Q: What surface of the target does the binder cover?

A: The target is a rhodanese domain-containing protein from Erysipelotrichaceae, and the modelled site is a patch of helices and loops mixing charged, polar and hydrophobic side chains. All structures and binding outcomes here are computed predictions, not measurements.

Q: The target sequence is: MQKQKFDTDQKVELARKNGIDLIDVRDQEEYEKEHIPGAINIRWTEIQNHEVKPGSYLYCNSGRKSEIARQTLAKKNIQTENIGGVHFYSGKLTNESNH

The starting binder is this antibody Fv: VH: EVQLQQSGPELVKPGASVKMSCKASGYNFSRSYIHWVKQKPGQGLEWIGYIYTGSGSTKYNEKFKGKATLTSDKSSSTAYMELSSLTSEDSAVYYCARDGPDEYWGQGTLVTVSA VL: DIVMTQSPATLSVTPGDRVSLSCRASQSILEILHWYRQKSHESPRLLIKYATESVSGIPSRFSGSGSGSDFTLSINSVEPEDVGVYYCQNLYQEPETFGSGTKLEIK

Predicted structure:
Amino acid sequence: MQKQKFDTDQKVELARKNGIDLIDVRDQEEYEKEHIPGAINIRWTEIQNHEVKPGSYLYCNSGRKSEIARQTLAKKNIQTENIGGVHFYSGKLTNESNH
Amino acid sequence: EVQLQQSGPELVKPGASVKMSCKASGYNFSRSYIHWVKQKPGQGLEWIGYIYTGSGSTKYNEKFKGKATLTSDKSSSTAYMELSSLTSEDSAVYYCARDGPDEYWGQGTLVTVSA
Amino acid sequence: DIVMTQSPATLSVTPGDRVSLSCRASQSILEILHWYRQKSHESPRLLIKYATESVSGIPSRFSGSGSGSDFTLSINSVEPEDVGVYYCQNLYQEPETFGSGTKLEIK
């Protein structure tokens, strides 16, 4: 069995406990259908146009789009963490708006 | 253990269609990207597109729009690709692959288009 | 489309040699690049992800370097089992594209 590189469950818990921004970089339609509770949506193609706090956690479905987003922000000297994605998350997903 | 088992080889006539399968096991199929890749004999790799099994959303390489159709069935954990209006240029091995930090490939499906 | 250019097309080596395989993208793709080896009659196998990251189960003799548009796969001591075709893949921008491959042969 290959070991999982991401520990998305642990990182989501840390985000809740420590007030770390959790950013879902998927398409809006995917986010609205279901997403990790507490996440805000900023599409990976638009991430450079948004104010992202250093230390924010990024996720998508499998970690690919969030790695692109992380590297895009790193070019702007904004350090973030790719925490993987919904594929690696064992908790319940929500379709509720985050307000 | 993650496995992608593809359907067997196909010998088909020009103008026909073929639908091949990619059955997944060992992981949660309903939240994954399945990519399809073409390889003509003795040649390199061409990306066809993907399907996200959670929503059925697809993305195609423009070169394969109208040629390939990607679908999936969560209840059987199976992804499908249908190739239409076959010509000799479609003779190739077709792979499915699961996207992710751990990437898994099926064994390939050989399609031979022969008059 | 992003064009991935691999060189050399064929590389003939002796076991134990250190070799480097080149991959160049037509524009920056950051480090969003994978390397694969395809042995005869097999599916491709992922060797290196995101230009430099190791993959579980892959021998440590394989390493990747580079960023932006110039990338290198290194094999620090080639073994007979390393015969095959090596591909790089752009995953930064759709359509995802592969290089034409480098065939590694043993003399």

How are the residues labelled?

A: H: marks the binder's heavy chain and L: its light chain, while target residues have no prefix. Numbering runs sequentially along each chain and follows no antibody scheme. Each variant is built on and compared with the baseline, the best design so far.

Q: What happens to predicted binding if we go with L:E31K?

A: It gets weaker. This reverses a charge in CDR-L1, but neither version can be placed reliably on the target, so contacts offer no explanation. The starting design remains the baseline.

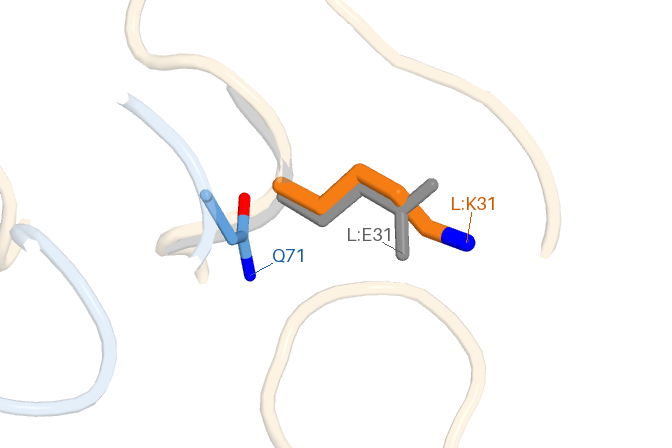
L:E31K is shown near target Gln71, with the old side chain gray, the new one orange and the target residue blue. In every panel, a dashed line is a polar contact in that particular model; a bond that most other predictions lack is treated as absent in the text.

Q: Is the variant with H:D99W and L:L91Y a tighter or a looser binder than the baseline?

A: Looser, by prediction. Large aromatics replace an acid in CDR-H3 and a leucine in CDR-L3. The binder's placement is still uncertain, and neither mutation can be blamed alone. Both are dropped.

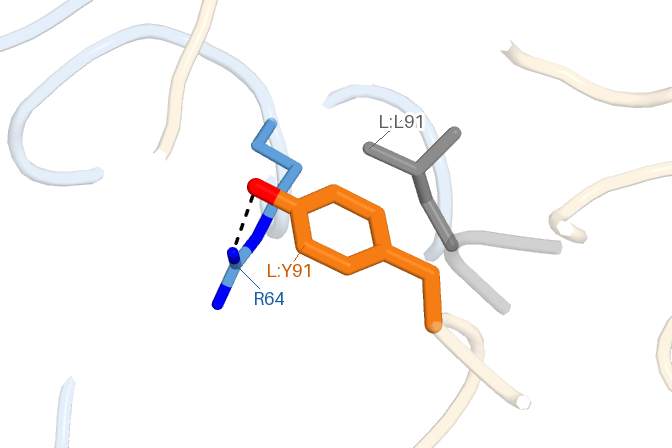
L:L91Y is shown with target Arg64.

Q: How's binding affected by H:N28T together with H:S30T?

A: Positively, in the models. Neither new threonine in CDR-H1 touches the target consistently. Their branched side chains may help shape the loop, but that is an inference, and their effects can't be separated. Both join the baseline.

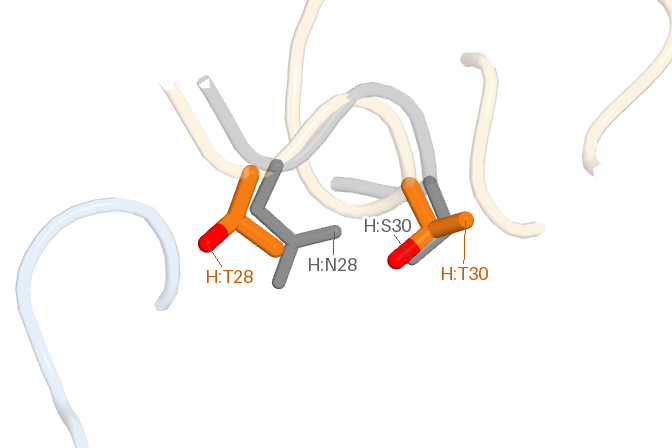
H:N28T and H:S30T are shown, with no target residue close enough to draw.

Q: What happens if we go with L:E96D?

A: Predicted binding improves, and the mutation is kept. This CDR-L3 position forms a salt bridge with target Arg64 before and after. Aspartate is one methylene shorter and may hold the charge at a better distance. The gain comes even though H:Tyr33 loses a hydrogen bond to Glu30.

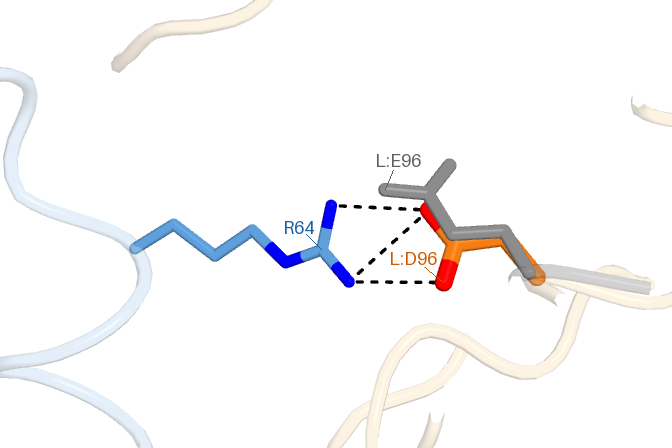
L:E96D is shown with target Arg64.

Q: On this baseline, is the L:E31K variant tighter or looser?

A: Neither; predicted affinity is about the same, so L:Glu31 stays. Either residue hydrogen-bonds to target Gln71 through its backbone, which needs no particular side chain. Hydrogen bonds from H:Arg31 to the Val86 backbone and from H:Tyr52 to Asn61 drop out. Lysine helps on neither this baseline nor the starting one.

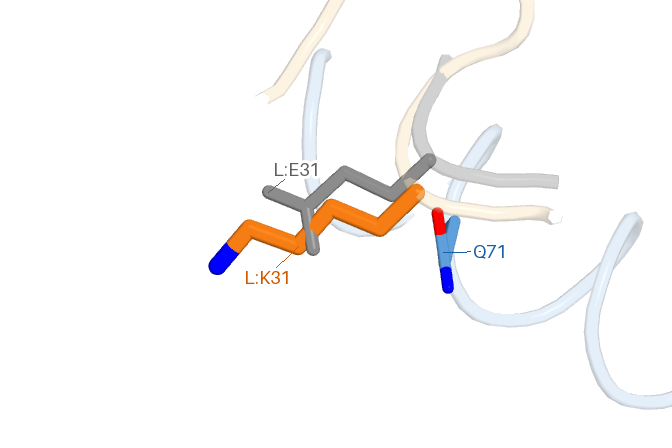
L:E31K is shown beside target Gln71.

Q: How's binding affected by H:Y33E?

A: Positively, with a large predicted gain. In CDR-H1, H:Tyr33 lies against target Asn61 and hydrogen-bonds to it and to Lys65. Glutamate preserves the Asn61 contacts and makes a salt bridge with Lys65, so an acid plausibly suits this basic spot.

Elsewhere, new hydrogen bonds link H:Arg31 to the Gly91 backbone, H:Tyr50 to Lys65 and H:Tyr52 to Glu34. H:Arg31 gives up its bond to the Val86 backbone and its packing with His87, and H:Tyr52 its bond to Asn61. H:Glu33 is carried forward.

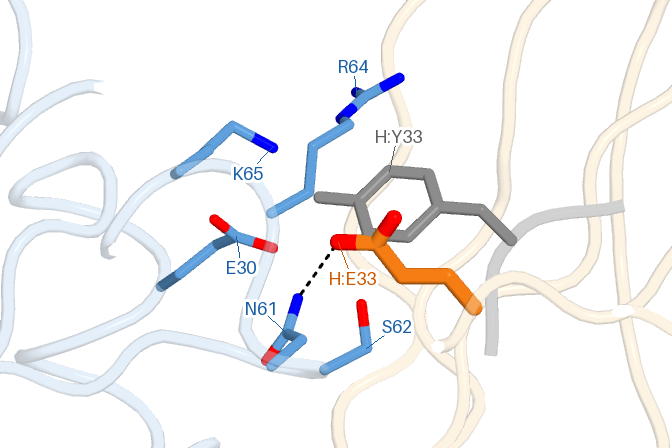
H:Y33E is shown among target Glu30, Asn61, Ser62, Arg64 and Lys65.

Q: What happens to binding with H:G100H?

A: It is predicted to get much weaker. H:Gly100 in CDR-H3 only grazes target Ser62. Histidine reaches Phe88, but H:Pro101 loses its own contact with that ring, and H:Arg98 comes off His87. The added bulk seems to displace its neighbours, so glycine stays.

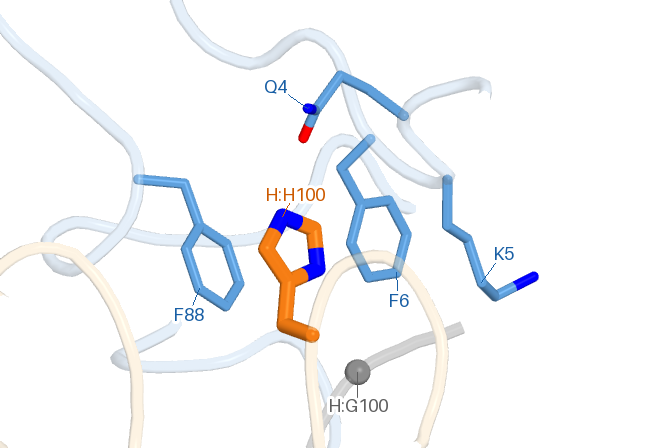
H:G100H is shown with target Gln4, Lys5, Phe6 and Phe88, the old binder overlaid on the new pose.

Q: Relative to the baseline, is the H:R98T variant tighter or looser?

A: Tighter, the models predict. H:Arg98 in CDR-H3 rests against target His87, whereas threonine makes no lasting contact, so the benefit is probably indirect. H:Thr28 now meets His87, and the L:Leu91 backbone hydrogen-bonds to Arg64. L:Glu53 also no longer sits near Glu67, which may relieve repulsion, although L:Ile32 loses contact with that residue too. H:Thr98 enters the baseline.

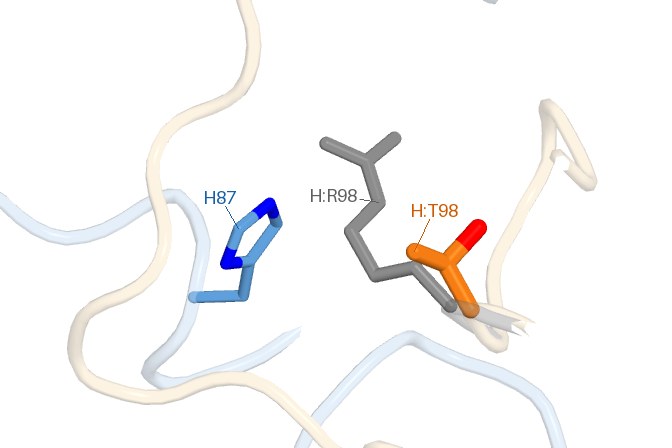
H:R98T is shown with target His87.

Q: How's binding affected by H:S32Y plus H:E33I?

A: Negatively, and the predicted loss is large. H:Ser32 in CDR-H1 lies against target His87; tyrosine instead contacts Lys5 and Phe88 and hydrogen-bonds to the Lys5 backbone. Isoleucine loses the hold that H:Glu33 has on Asn61 and merely brushes Ser62 and Arg64.

The binder shifts, gaining hydrogen bonds to Gln2 and Gln4 while H:Tyr27 and H:Thr28 leave His87 and H:Arg31 leaves Val86. Either mutation or both could be responsible, and neither is kept.

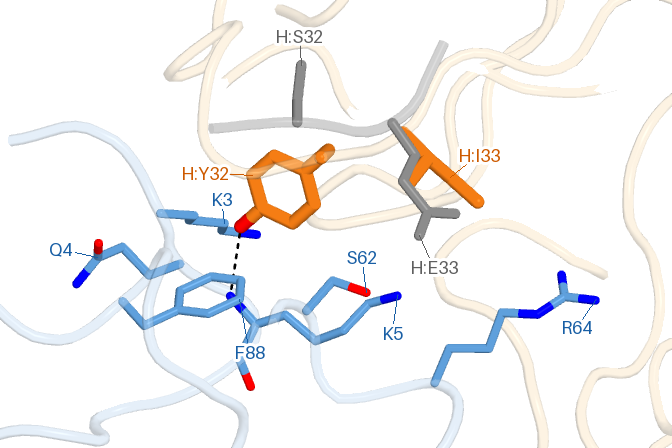
H:S32Y and H:E33I are shown with target Lys3, Gln4, Lys5, Ser62, Arg64 and Phe88, the old binder overlaid on the new pose.

Q: What happens if we go with H:S32D?

A: Predicted binding gets weaker. Aspartate replaces serine's packing against target His87 with a hydrogen bond. However, H:Thr28 loses contact with His87, and the backbone-to-backbone hydrogen bond between H:Arg31 and His87 disappears. The new bond apparently doesn't repay that disruption, so serine stays.

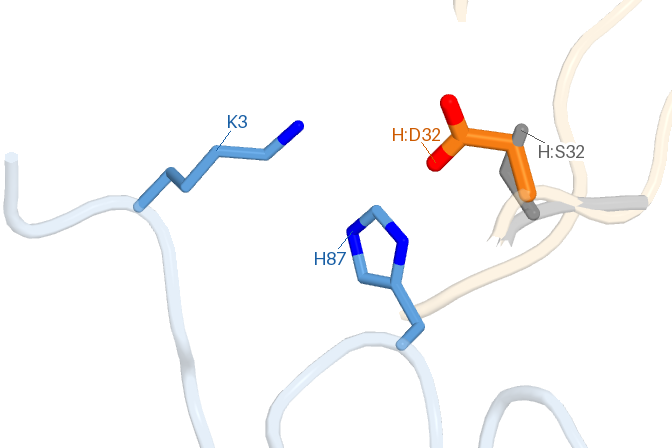
H:S32D is shown with target Lys3 and His87.

Q: Is the L:Y92N variant tighter or looser?

A: Neither; computed affinity roughly matches the baseline. L:Tyr92 in CDR-L3 leans on target Ile68, while the smaller asparagine only skims Ile68 and Trp44. H:Asp99 gains packing with Ser62, and backbone hydrogen bonds from H:Arg31 to His87 and L:Leu91 to Arg64 are lost. The ring appears dispensable, but with no gain the baseline stands.

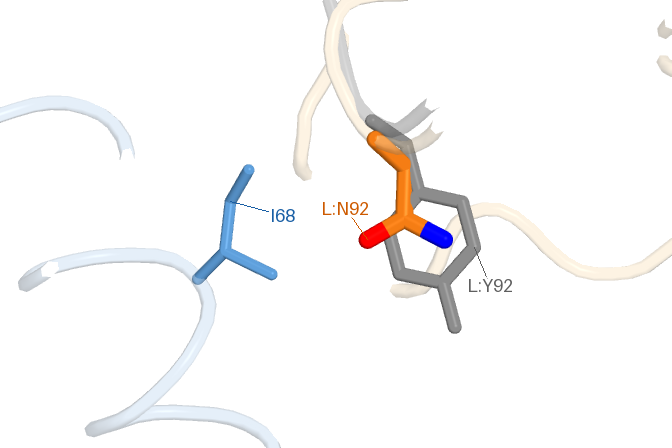
L:Y92N is shown with target Ile68.

Q: How's binding affected by H:S55Y with L:Y50K?

A: Negatively, according to the prediction. In CDR-H2, tyrosine keeps serine's contacts with target Lys33 and Glu34 and adds Glu30. In CDR-L2, lysine lies against Glu67 as tyrosine does, without forming a salt bridge.

H:Glu33 gains a salt bridge to Arg64 and H:Pro101 touches Lys5, but L:Lys49 approaches the like-charged Lys5, H:Tyr52 loses its packing with Glu34, and H:Ser57 loses its hydrogen bond to Lys33. Those costs may outweigh the gains, though they can't be assigned to either mutation. Both are dropped.

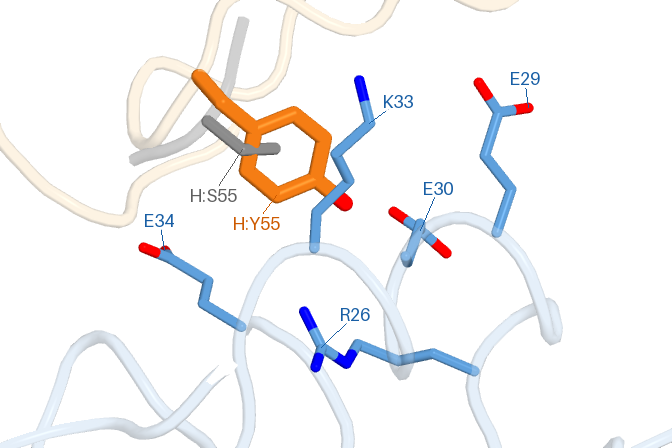
H:S55Y is shown with target Arg26, Glu29, Glu30, Lys33 and Glu34.

Q: What happens to binding with H:E33Q?

A: It gets much weaker in the models. In the current baseline, H:Glu33 touches and hydrogen-bonds to target Asn61, close to the like-charged Glu30. Glutamine removes that possible repulsion but keeps only the packing. The H:Tyr50 hydrogen bond to Lys65 also goes, along with the H:Asp99 salt bridge and L:Leu91 backbone bond to Arg64. Since glutamine is nearly the same size, the negative charge probably helps organize this region. Glutamate stays.

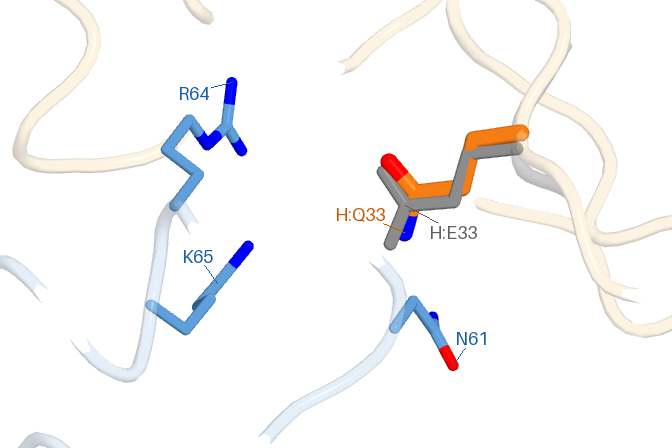
H:E33Q is shown with target Asn61, Arg64 and Lys65.

Q: Is the H:R31Y variant a tighter or a looser binder?

A: Far looser, by prediction. H:Arg31 in CDR-H1 lies along target Val86 and Leu93, bonds to His87 through its own backbone, and hydrogen-bonds to the backbones of Tyr89 and Gly91. Tyrosine retains the packing and the backbone-to-backbone bond with His87 but loses the other hydrogen bonds.

It also touches Glu34, while H:Tyr52 and H:Ser55 lose their packing there and H:Tyr52 comes off Val86. A rigid ring seemingly can't replace arginine's long reach and hydrogen-bond donors, so arginine stays.

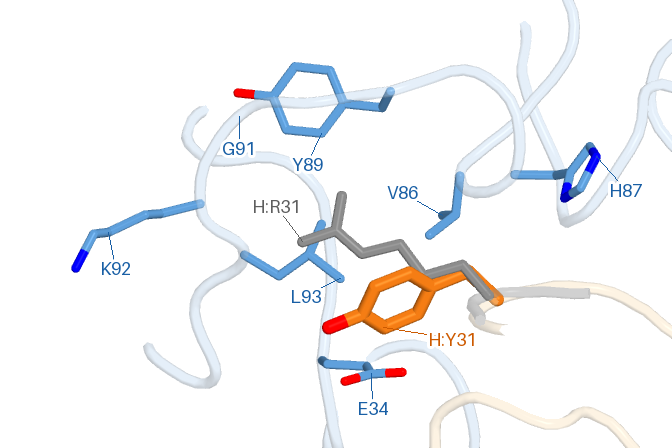
H:R31Y is shown with target Glu34, Val86, His87, Tyr89, Gly91, Lys92 and Leu93.

Q: How's binding affected by H:G100W?

A: Negatively, with a large predicted drop. Where glycine hardly meets target Ser62, tryptophan presses against His87 and Phe88, and the binder moves. H:Tyr52 picks up His87 and L:Ile32 picks up Glu67, but H:Tyr27 and H:Thr28 lose His87, and H:Arg31 loses Val86. As with histidine, there seems to be no room for a ring, and the baseline is unchanged.

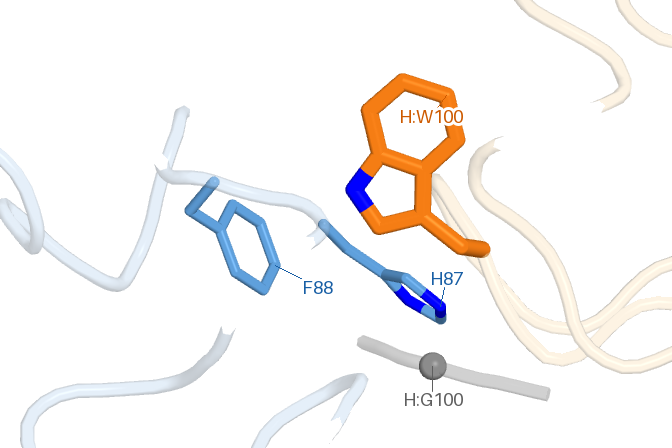
H:G100W is shown with target His87 and Phe88, the old binder overlaid on the new pose.

Q: What happens if we go with L:Y92F?

A: Nothing really; predicted binding is roughly unchanged. Phenylalanine sits against target Ile68 as tyrosine does, and L:Ile32 gains a contact with Glu67. The hydroxyl appears to add little, in keeping with the tolerance for asparagine here. The baseline keeps tyrosine.

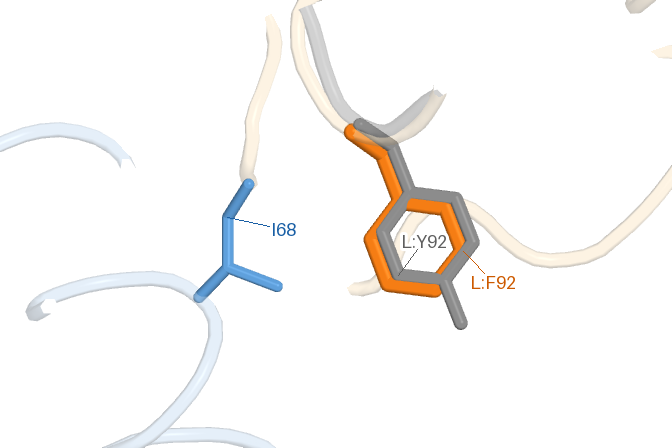
L:Y92F is shown with target Ile68.

Q: Is the H:S32E variant tighter or looser than the baseline?

A: It is predicted to be looser and isn't kept. Glutamate maintains serine's packing with target His87 and adds a hydrogen bond to it, while H:Pro101 gains contact with Lys5. Yet as with aspartate, His87 loses its contact with H:Thr28 and its backbone-to-backbone bond with H:Arg31. A larger, acidic side chain may spoil the loop's close fit.

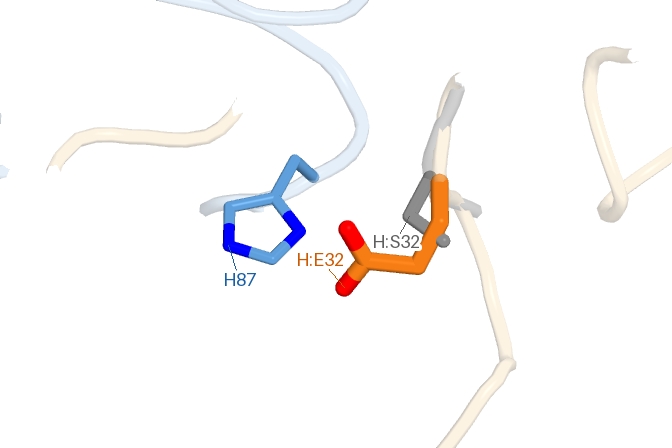
H:S32E is shown with target His87.

Q: Which design comes out best overall?

A: The one carrying H:N28T, H:S30T, H:Y33E, H:R98T and L:E96D. It is predicted to bind far better than the start, and its interface is modelled with confidence.

Its sequence is: VH: EVQLQQSGPELVKPGASVKMSCKASGYTFTRSEIHWVKQKPGQGLEWIGYIYTGSGSTKYNEKFKGKATLTSDKSSSTAYMELSSLTSEDSAVYYCATDGPDEYWGQGTLVTVSA VL: DIVMTQSPATLSVTPGDRVSLSCRASQSILEILHWYRQKSHESPRLLIKYATESVSGIPSRFSGSGSGSDFTLSINSVEPEDVGVYYCQNLYQEPDTFGSGTKLEIK

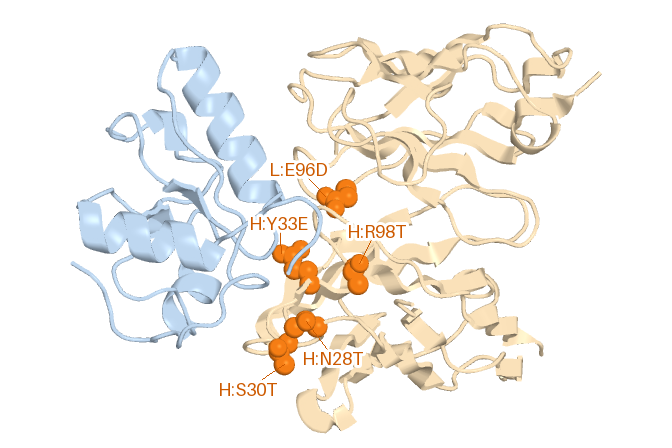
The whole final complex is shown with the target pale blue, the binder pale orange and the side chains that differ from the start as orange spheres.

Q: So what does this target want from a binder?

A: The predictions favor acids facing the target stretch from Asn61 to Lys65. H:Glu33 hydrogen-bonds to Asn61, H:Asp99 and L:Asp96 pair with Arg64, and L:Glu94 pairs with Lys65. The choice of side chain matters: glutamate does far better than tyrosine or glutamine at H:33, and aspartate beats glutamate at L:96.

They also favor CDR-H1 fitting closely around His87, with H:Tyr27, the threonines at H:28 and H:30, a small serine at H:32, and arginine at H:31 reaching the Tyr89 and Gly91 backbones. Nearby, threonine is preferred to arginine at H:98, and glycine at H:100 appears to leave H:Pro101 room to rest on Phe6 and Phe88. H:Tyr50 and H:Tyr52 add hydrogen bonds to Glu30, Lys65 and Glu34, though no variant tests them directly.

The substitutions tried at L:31 and L:92 offer no predicted gain. The predictions argue against rings at H:100, acids at H:32, tyrosine at H:31 and removing the charge at H:33, and they suggest weighing any new contact against those its neighbours lose.